A nanobody against copper resistance protein C

A methionine on a β-strand of copper resistance protein C from Thiothrix lay at the center of the site modelled for this nanobody. All effects on binding described here came from structure prediction, as did the structures, and none was measured.

Target sequence: MKLMKILAATLLLVSSSVFAHTSLKSSVPANNAMLDKAPTELSLTFGAKVKLVGLTVVDSKGAKVALDFKAPKDMQTSFTQKLPMLKPEMYTVAWVMMGADMHKMSGKFGFMVHGPNGAMPQSHDAMPHPH

Starting nanobody: QVQLQESGGGLVQAGDSLRLSCAASGRTSSNNIMGWFRQAPGKEREFVAASSSRTYVADSVKGRFTISRNNAKNTVYLQMNSLKPEDTAVYYCVATGYSSSSSSNLGQTNWYWGQGTQVTVSS

The predicted pose of the binder on its target:
Amino acid sequence: MKLMKILAATLLLVSSSVFAHTSLKSSVPANNAMLDKAPTELSLTFGAKVKLVGLTVVDSKGAKVALDFKAPKDMQTSFTQKLPMLKPEMYTVAWVMMGADMHKMSGKFGFMVHGPNGAMPQSHDAMPHPH
Amino acid sequence: QVQLQESGGGLVQAGDSLRLSCAASGRTSSNNIMGWFRQAPGKEREFVAASSSRTYVADSVKGRFTISRNNAKNTVYLQMNSLKPEDTAVYYCVATGYSSSSSSNLGQTNWYWGQGTQVTVSS
Repeated sequence: MKLMKILAATLLLVSSSVFAHTSLKSSVPANNAMLDKAPTELSLTFGAKVKLVGLTVVDSKGAKVALDFKAPKDMQTSFTQKLPMLKPEMYTVAWVMMGADMHKMSGKFGFMVHGPNGAMPQSHDAMPHPH
Repeated sequence: QVQLQESGGGLVQAGDSLRLSCAASGRTSSNNIMGWFRQAPGKEREFVAASSSRTYVADSVKGRFTISRNNAKNTVYLQMNSLKPEDTAVYYCVATGYSSSSSSNLGQTNWYWGQGTQVTVSS
């Protein structure tokens, strides 16, 4: 029974991977990418056609990057979003999608723009405070 | 949630070497970003080095600093050789990790920062 409970917990993790078939399959930038140059757009590819309902980009202090995100009307597998000029920073992309079954899923991925010499252009509020 | 514990800072002479360590506890992945930033007095924070599937070291310290990691210990290291007075700064560890134990979304990635460790290089 303990072995079966461990297997069931493992199967639940695999079942979470089944949700990955209708969740984000890939992105540009990739999760955990380290970039020399700021990307000019995001690309998100899902495992099935989904309605992309929300998309936000935040820096390391939680400040939102201004996007002109408008949720597409149609369900699609792939989406692109133009980005403003990103300064060297650590970024988190948060997405929300809805599948054909009206099931809502969300997720996050992160990337870093380290700039030409690794310098950050701003010092104010660039460091998150511990709680 | 992820916590980062830095160690290895101190006072050294120009030309000396120093090794910083940063251990991550909490939910991470083997391909997460772990790295180092530094901030000298009165200056903006700057990138030093980072490691994920690849490594990158800032041009200002390339050839002198090396980043490495031990995934089994969830630990990143910064080997600093041929230290100069301009390397004097607080060195901060950074890492991506997961913010929540939500079972429905394993991709909940956030950035975490250490408290910083002082490195002082005297001439």

That methionine, target Met112, met binder Ile33, Phe37, Phe47, Ala50 and Trp111, while target Met34 and Met90 extended the nonpolar surface. Numbering is sequential along each chain rather than by antibody convention.

The first design, Ser29Asp + Trp111His, was disfavored by the calculation. In CDR3, Trp111 had rested against target Met90 and Met112 and hydrogen-bonded to the Tyr91 backbone, whereas Ser29 in CDR1 only grazed target Asn32. No reliable complex emerged, perhaps because the smaller, more polar histidine covered the methionines poorly.

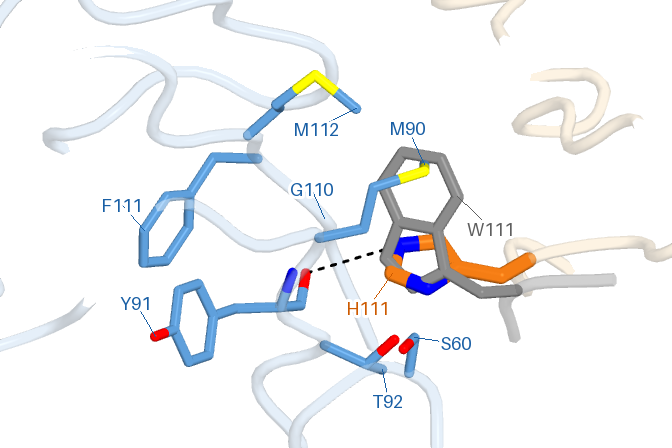
Trp111His near target Met90, Tyr91 and Met112, with the old side chain gray, the new one orange and target residues blue. Here and below, any dashes link polar atoms that lie close in one sampled model; a bond that most other predictions lack is treated as absent in the text.

Asn32Met + Thr55Ile was also disfavored against the unchanged parent sequence. Binder Asn32 had lightly touched target Asn32, and Thr55 in CDR2 had no steady partner, so the contacts did not explain why the nanobody's placement became uncertain.

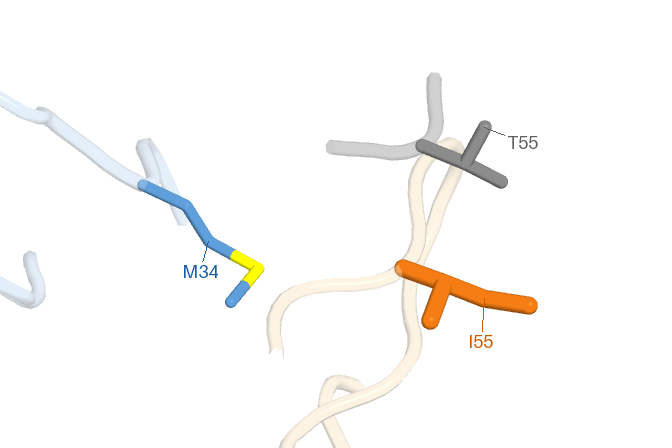
Thr55Ile shown with target Met34.

The calculation favored Ala58Tyr + Gln108Asn, which became the parent sequence. Gln108 in CDR3 had skimmed target Ser106, Gly107 and Lys108; in a shifted pose, Asn108 formed a main-chain hydrogen bond with Lys108. Position 58 in CDR2 exchanged a faint contact with target Gly118 for one with Asn117, while binder Phe47 lost target His114 and Ala50 lost Met34. Better backbone pairing may have outweighed these losses, though neither mutation was tested alone.

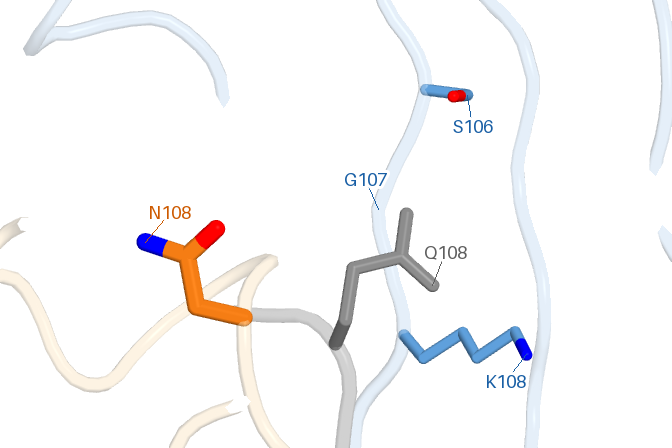
Gln108Asn beside target Ser106, Gly107 and Lys108.

Asn32Gly + Ser51Gly + Ser104Asn + Leu106Phe was disfavored. Phe106 in CDR3 lay against target Leu24 and Asn31, which leucine had only brushed, and the other mutated positions stayed marginal. The pose moved, adding contacts with target Phe111 and His114, but binder Thr96 lost its hydrogen bond to target Asn32, and Thr109 its backbone bond to Lys108. The added packing may have come at the expense of these polar links.

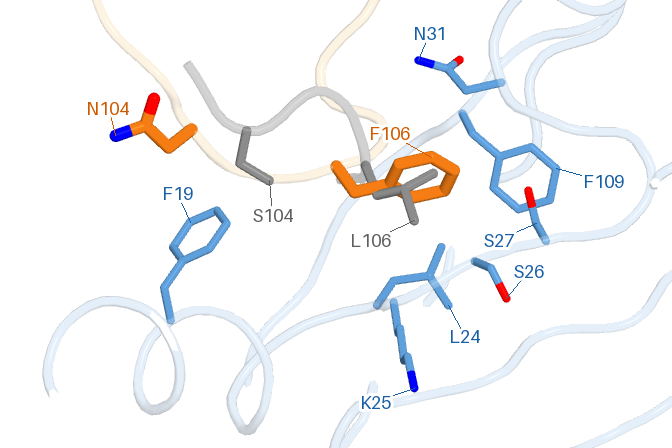
Leu106Phe and Ser104Asn with target residues including Leu24 and Asn31.

The parent sequence was favored over Ser53Thr + Thr96Gln. Position 53 in CDR2 stayed clear of the target. In CDR3, Gln96 kept threonine's bond to target Asn32 and added bonds to Asn31 and the Gly110 backbone, but the nanobody shifted and its Thr109 lost packing against Asn31. Extra hydrogen bonds did not ensure better predicted binding.

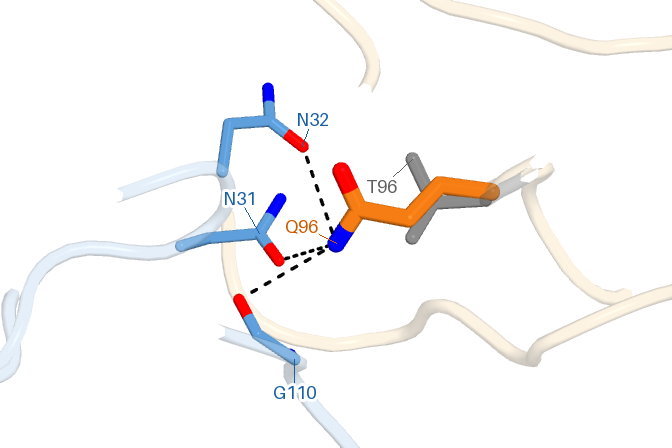
Thr96Gln with target Asn31, Asn32 and Gly110, the old binder superimposed on the new pose.

Ile33Val + Thr109Ile was strongly disfavored, and no dependable pose was found. Ile33 in CDR1 had contacted target Asn32, Met34 and Met112, while Thr109 had hydrogen-bonded to target Asn31 and the Lys108 backbone. Shortening the first side chain or removing the hydroxyl of the second could have been responsible.

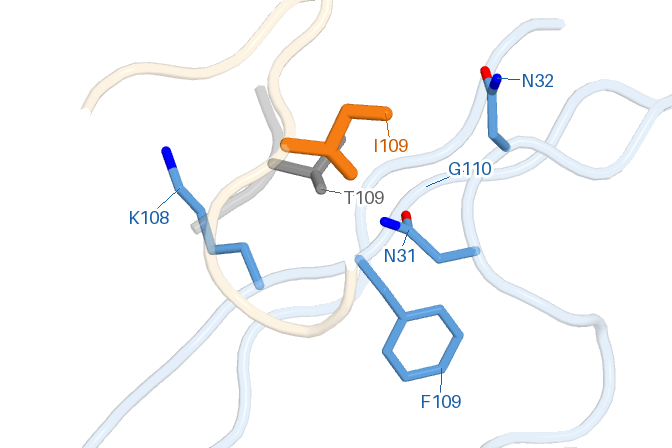
Thr109Ile near target Asn31, Lys108 and Phe109.

The calculation disfavored Gly107Ser + Asn110Trp and could not place it with confidence. Both CDR3 positions had hydrogen-bonded to target Lys108, Gly107 through its backbone. A bulky indole may have been a poor substitute for the amide of Asn110, although serine's share was unresolved.

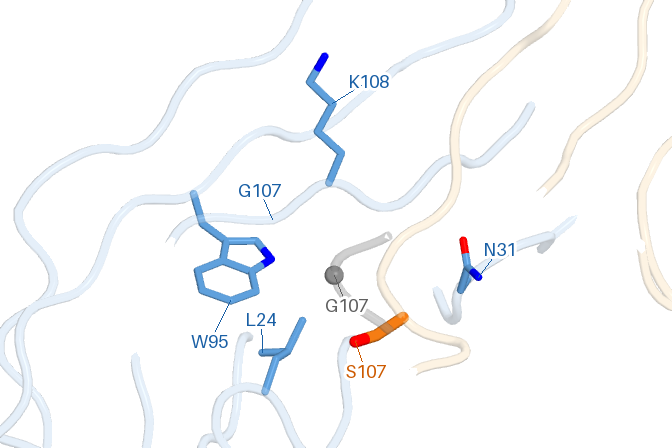
Gly107Ser overlaid on the earlier pose, near target Trp95, Gly107 and Lys108.

Asn31Leu + Arg54Lys was likewise disfavored, with no well-defined complex. Binder Asn31 in CDR1 had only grazed target Asn32, and Arg54 in CDR2 had no stable contact, leaving the result unexplained.

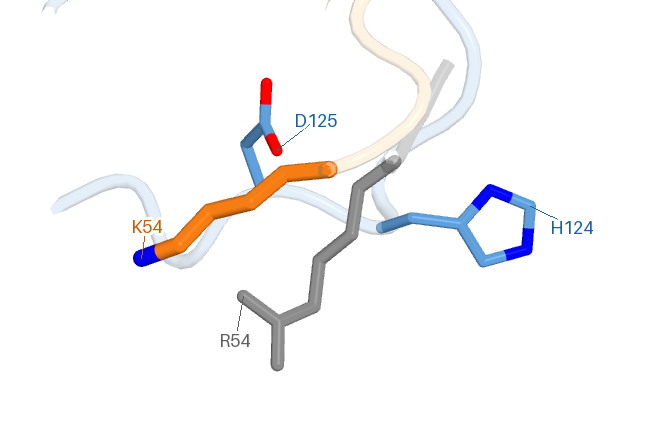
Arg54Lys overlaid on the earlier pose, with target His124 and Asp125.

Ser52Asp + Arg54Lys + Thr55Leu + Leu106Pro was heavily disfavored, and its pose was unresolved. Of these positions, only Ser52 in CDR2 had made substantial contact, against target Met34. A charge beside that methionine could have been costly, as could a proline constraining CDR3 just before the stretch paired with target Lys108.

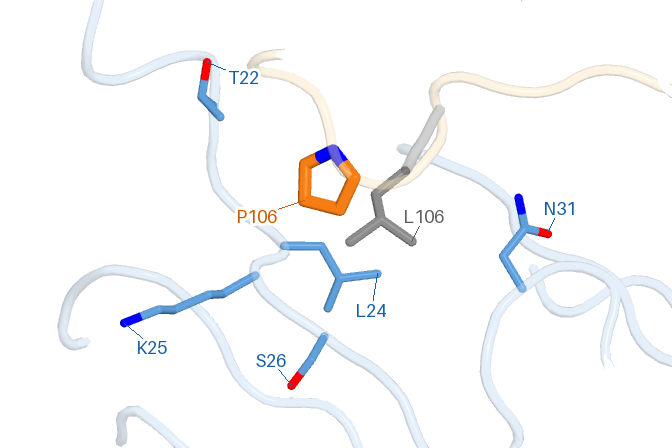
Leu106Pro near target Leu24, Lys25, Ser26 and Asn31.

The calculation strongly disfavored Ile33Met + Trp111Leu, giving no trustworthy arrangement. Ile33 had bridged target Met34 and Met112, and Trp111 had covered Met90 while bonding to the Tyr91 backbone. Both replacements were nonpolar, which suggested that shape, or the indole's ability to donate a hydrogen bond, mattered beyond hydrophobicity.

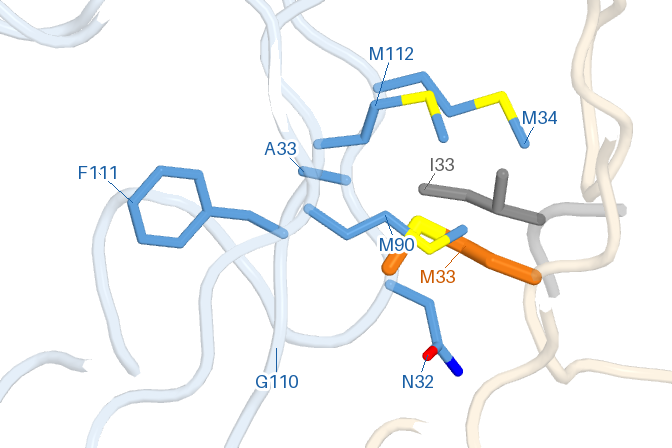
Ile33Met among target Asn32, Met34, Met90 and Met112.

Asn32Leu + Ser104Met was disfavored by a wide margin. Binder Asn32 had scarcely reached the target and Ser104 in CDR3 had no lasting contact, so the interface offered no reason for the loss of a defined pose. An effect on loop conformation was possible.

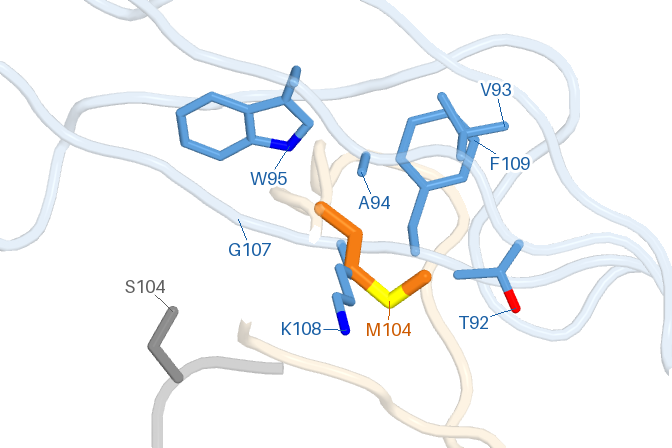
Ser104Met overlaid on the earlier pose, with target residues including Trp95 and Lys108.

Thr96Gln + Ser102Gly was disfavored. Gln96 again bonded to target Asn31 and the Gly110 backbone, but now leaned on Asn32 without threonine's hydrogen bond; position 102 in CDR3 made no steady contact. Binder Leu106 and Trp111 gained some packing. Two setbacks with different companion mutations suggested that glutamine was too long for position 96.

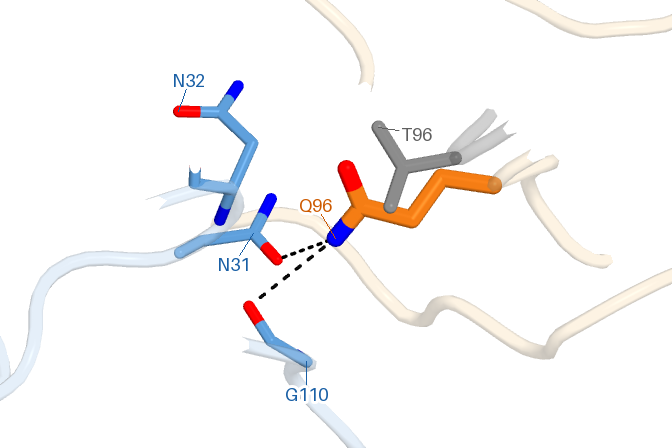
Thr96Gln beside target Asn31, Asn32 and Gly110.

Ser52Gly + Tyr56Phe was favored by the calculation and carried forward. Tyr56 in CDR2 had contacted target Met34 and His114 and hydrogen-bonded to His114 and Asn117. Phe56 gave up those bonds and settled among Met34, Leu35, Asp36, Met112 and His114. As the pose shifted, Gly52 largely released target Met34, binder Arg54 moved against it, and Phe47 regained target His114. Losing the hydroxyl plausibly let the ring sit more snugly, although glycine may also have made room.

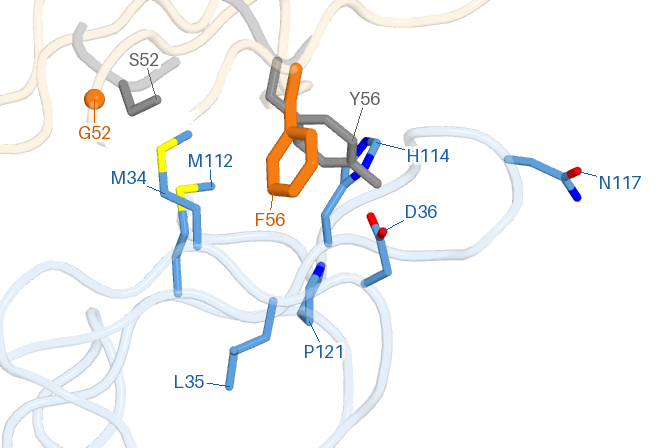
Tyr56Phe and Ser52Gly with target Met34, Leu35, Asp36, Met112 and His114.

The calculation favored Ser53Thr + Val57Tyr + Ser103Asn + Gly107Tyr, making it the new parent sequence. Tyr107 retained the backbone bond to target Lys108 and added packing against Ser23, showing that glycine was not required there. Thr53 remained peripheral, Tyr57 in CDR2 just reached target His114, and Asn103 in CDR3 lost a faint contact with Val18. Tyr107 seemed the likeliest contributor but was not isolated.

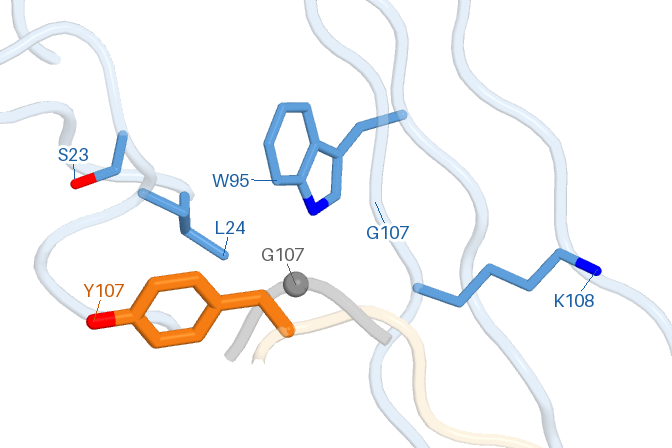
Gly107Tyr near target Ser23, Trp95 and Lys108.

Phe56Tyr + Tyr107Gly + Asn110Leu + Trp111Phe was strongly disfavored and yielded no credible complex. It returned a hydroxyl to the ring beside target Met34, removed the ring against Ser23, and replaced the residues bonded to Lys108 and Tyr91 from positions 110 and 111 with nonpolar ones. Any of these could have contributed.

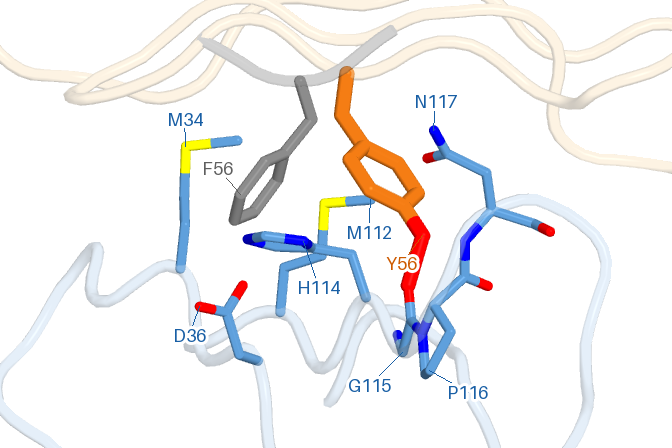
Phe56Tyr near target Met34, Asp36, Met112 and His114.

The best design overall carried Ser52Gly + Ser53Thr + Tyr56Phe + Val57Tyr + Ala58Tyr + Ser103Asn + Gly107Tyr + Gln108Asn. It was strongly favored over the start, and its interface was predicted with moderate confidence.

Final nanobody: QVQLQESGGGLVQAGDSLRLSCAASGRTSSNNIMGWFRQAPGKEREFVAASGTRTFYYDSVKGRFTISRNNAKNTVYLQMNSLKPEDTAVYYCVATGYSSSSNSNLYNTNWYWGQGTQVTVSS

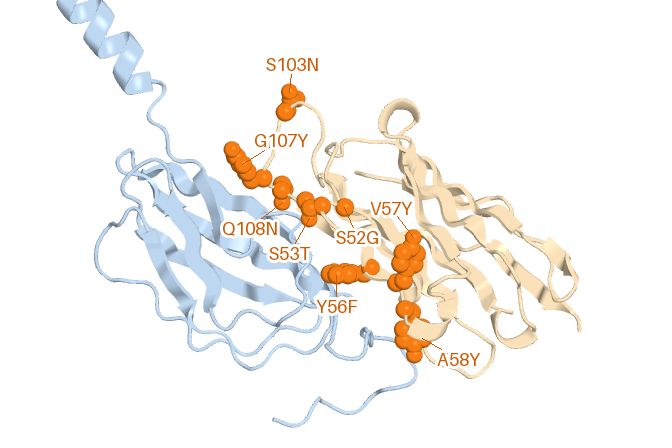
The final complex, with the target pale blue, the binder pale orange and side chains differing from the start as orange spheres.

The predictions favored a binder that covered target Met34, Met90 and Met112 with well-fitted nonpolar side chains: Ile33, Phe56 and Trp111, supported by Ala50, Val94 and framework Phe37, Phe47 and Trp113. Beside this patch, they favored CDR3 backbone pairing with target Lys108 through Tyr107 and Thr109, and short polar side chains at binder positions 96, 109 and 110 to bond with target Asn32, Asn31 and Lys108, respectively. Binder Arg54 added a salt bridge to target Asp36.

Since mutations always came in groups, the warnings were inferences. The predictions argued against smaller residues at binder position 111, substitutes for Ile33, glutamine at 96, charge at 52, proline at 106, and nonpolar replacements for Asn32, Thr109 or Asn110.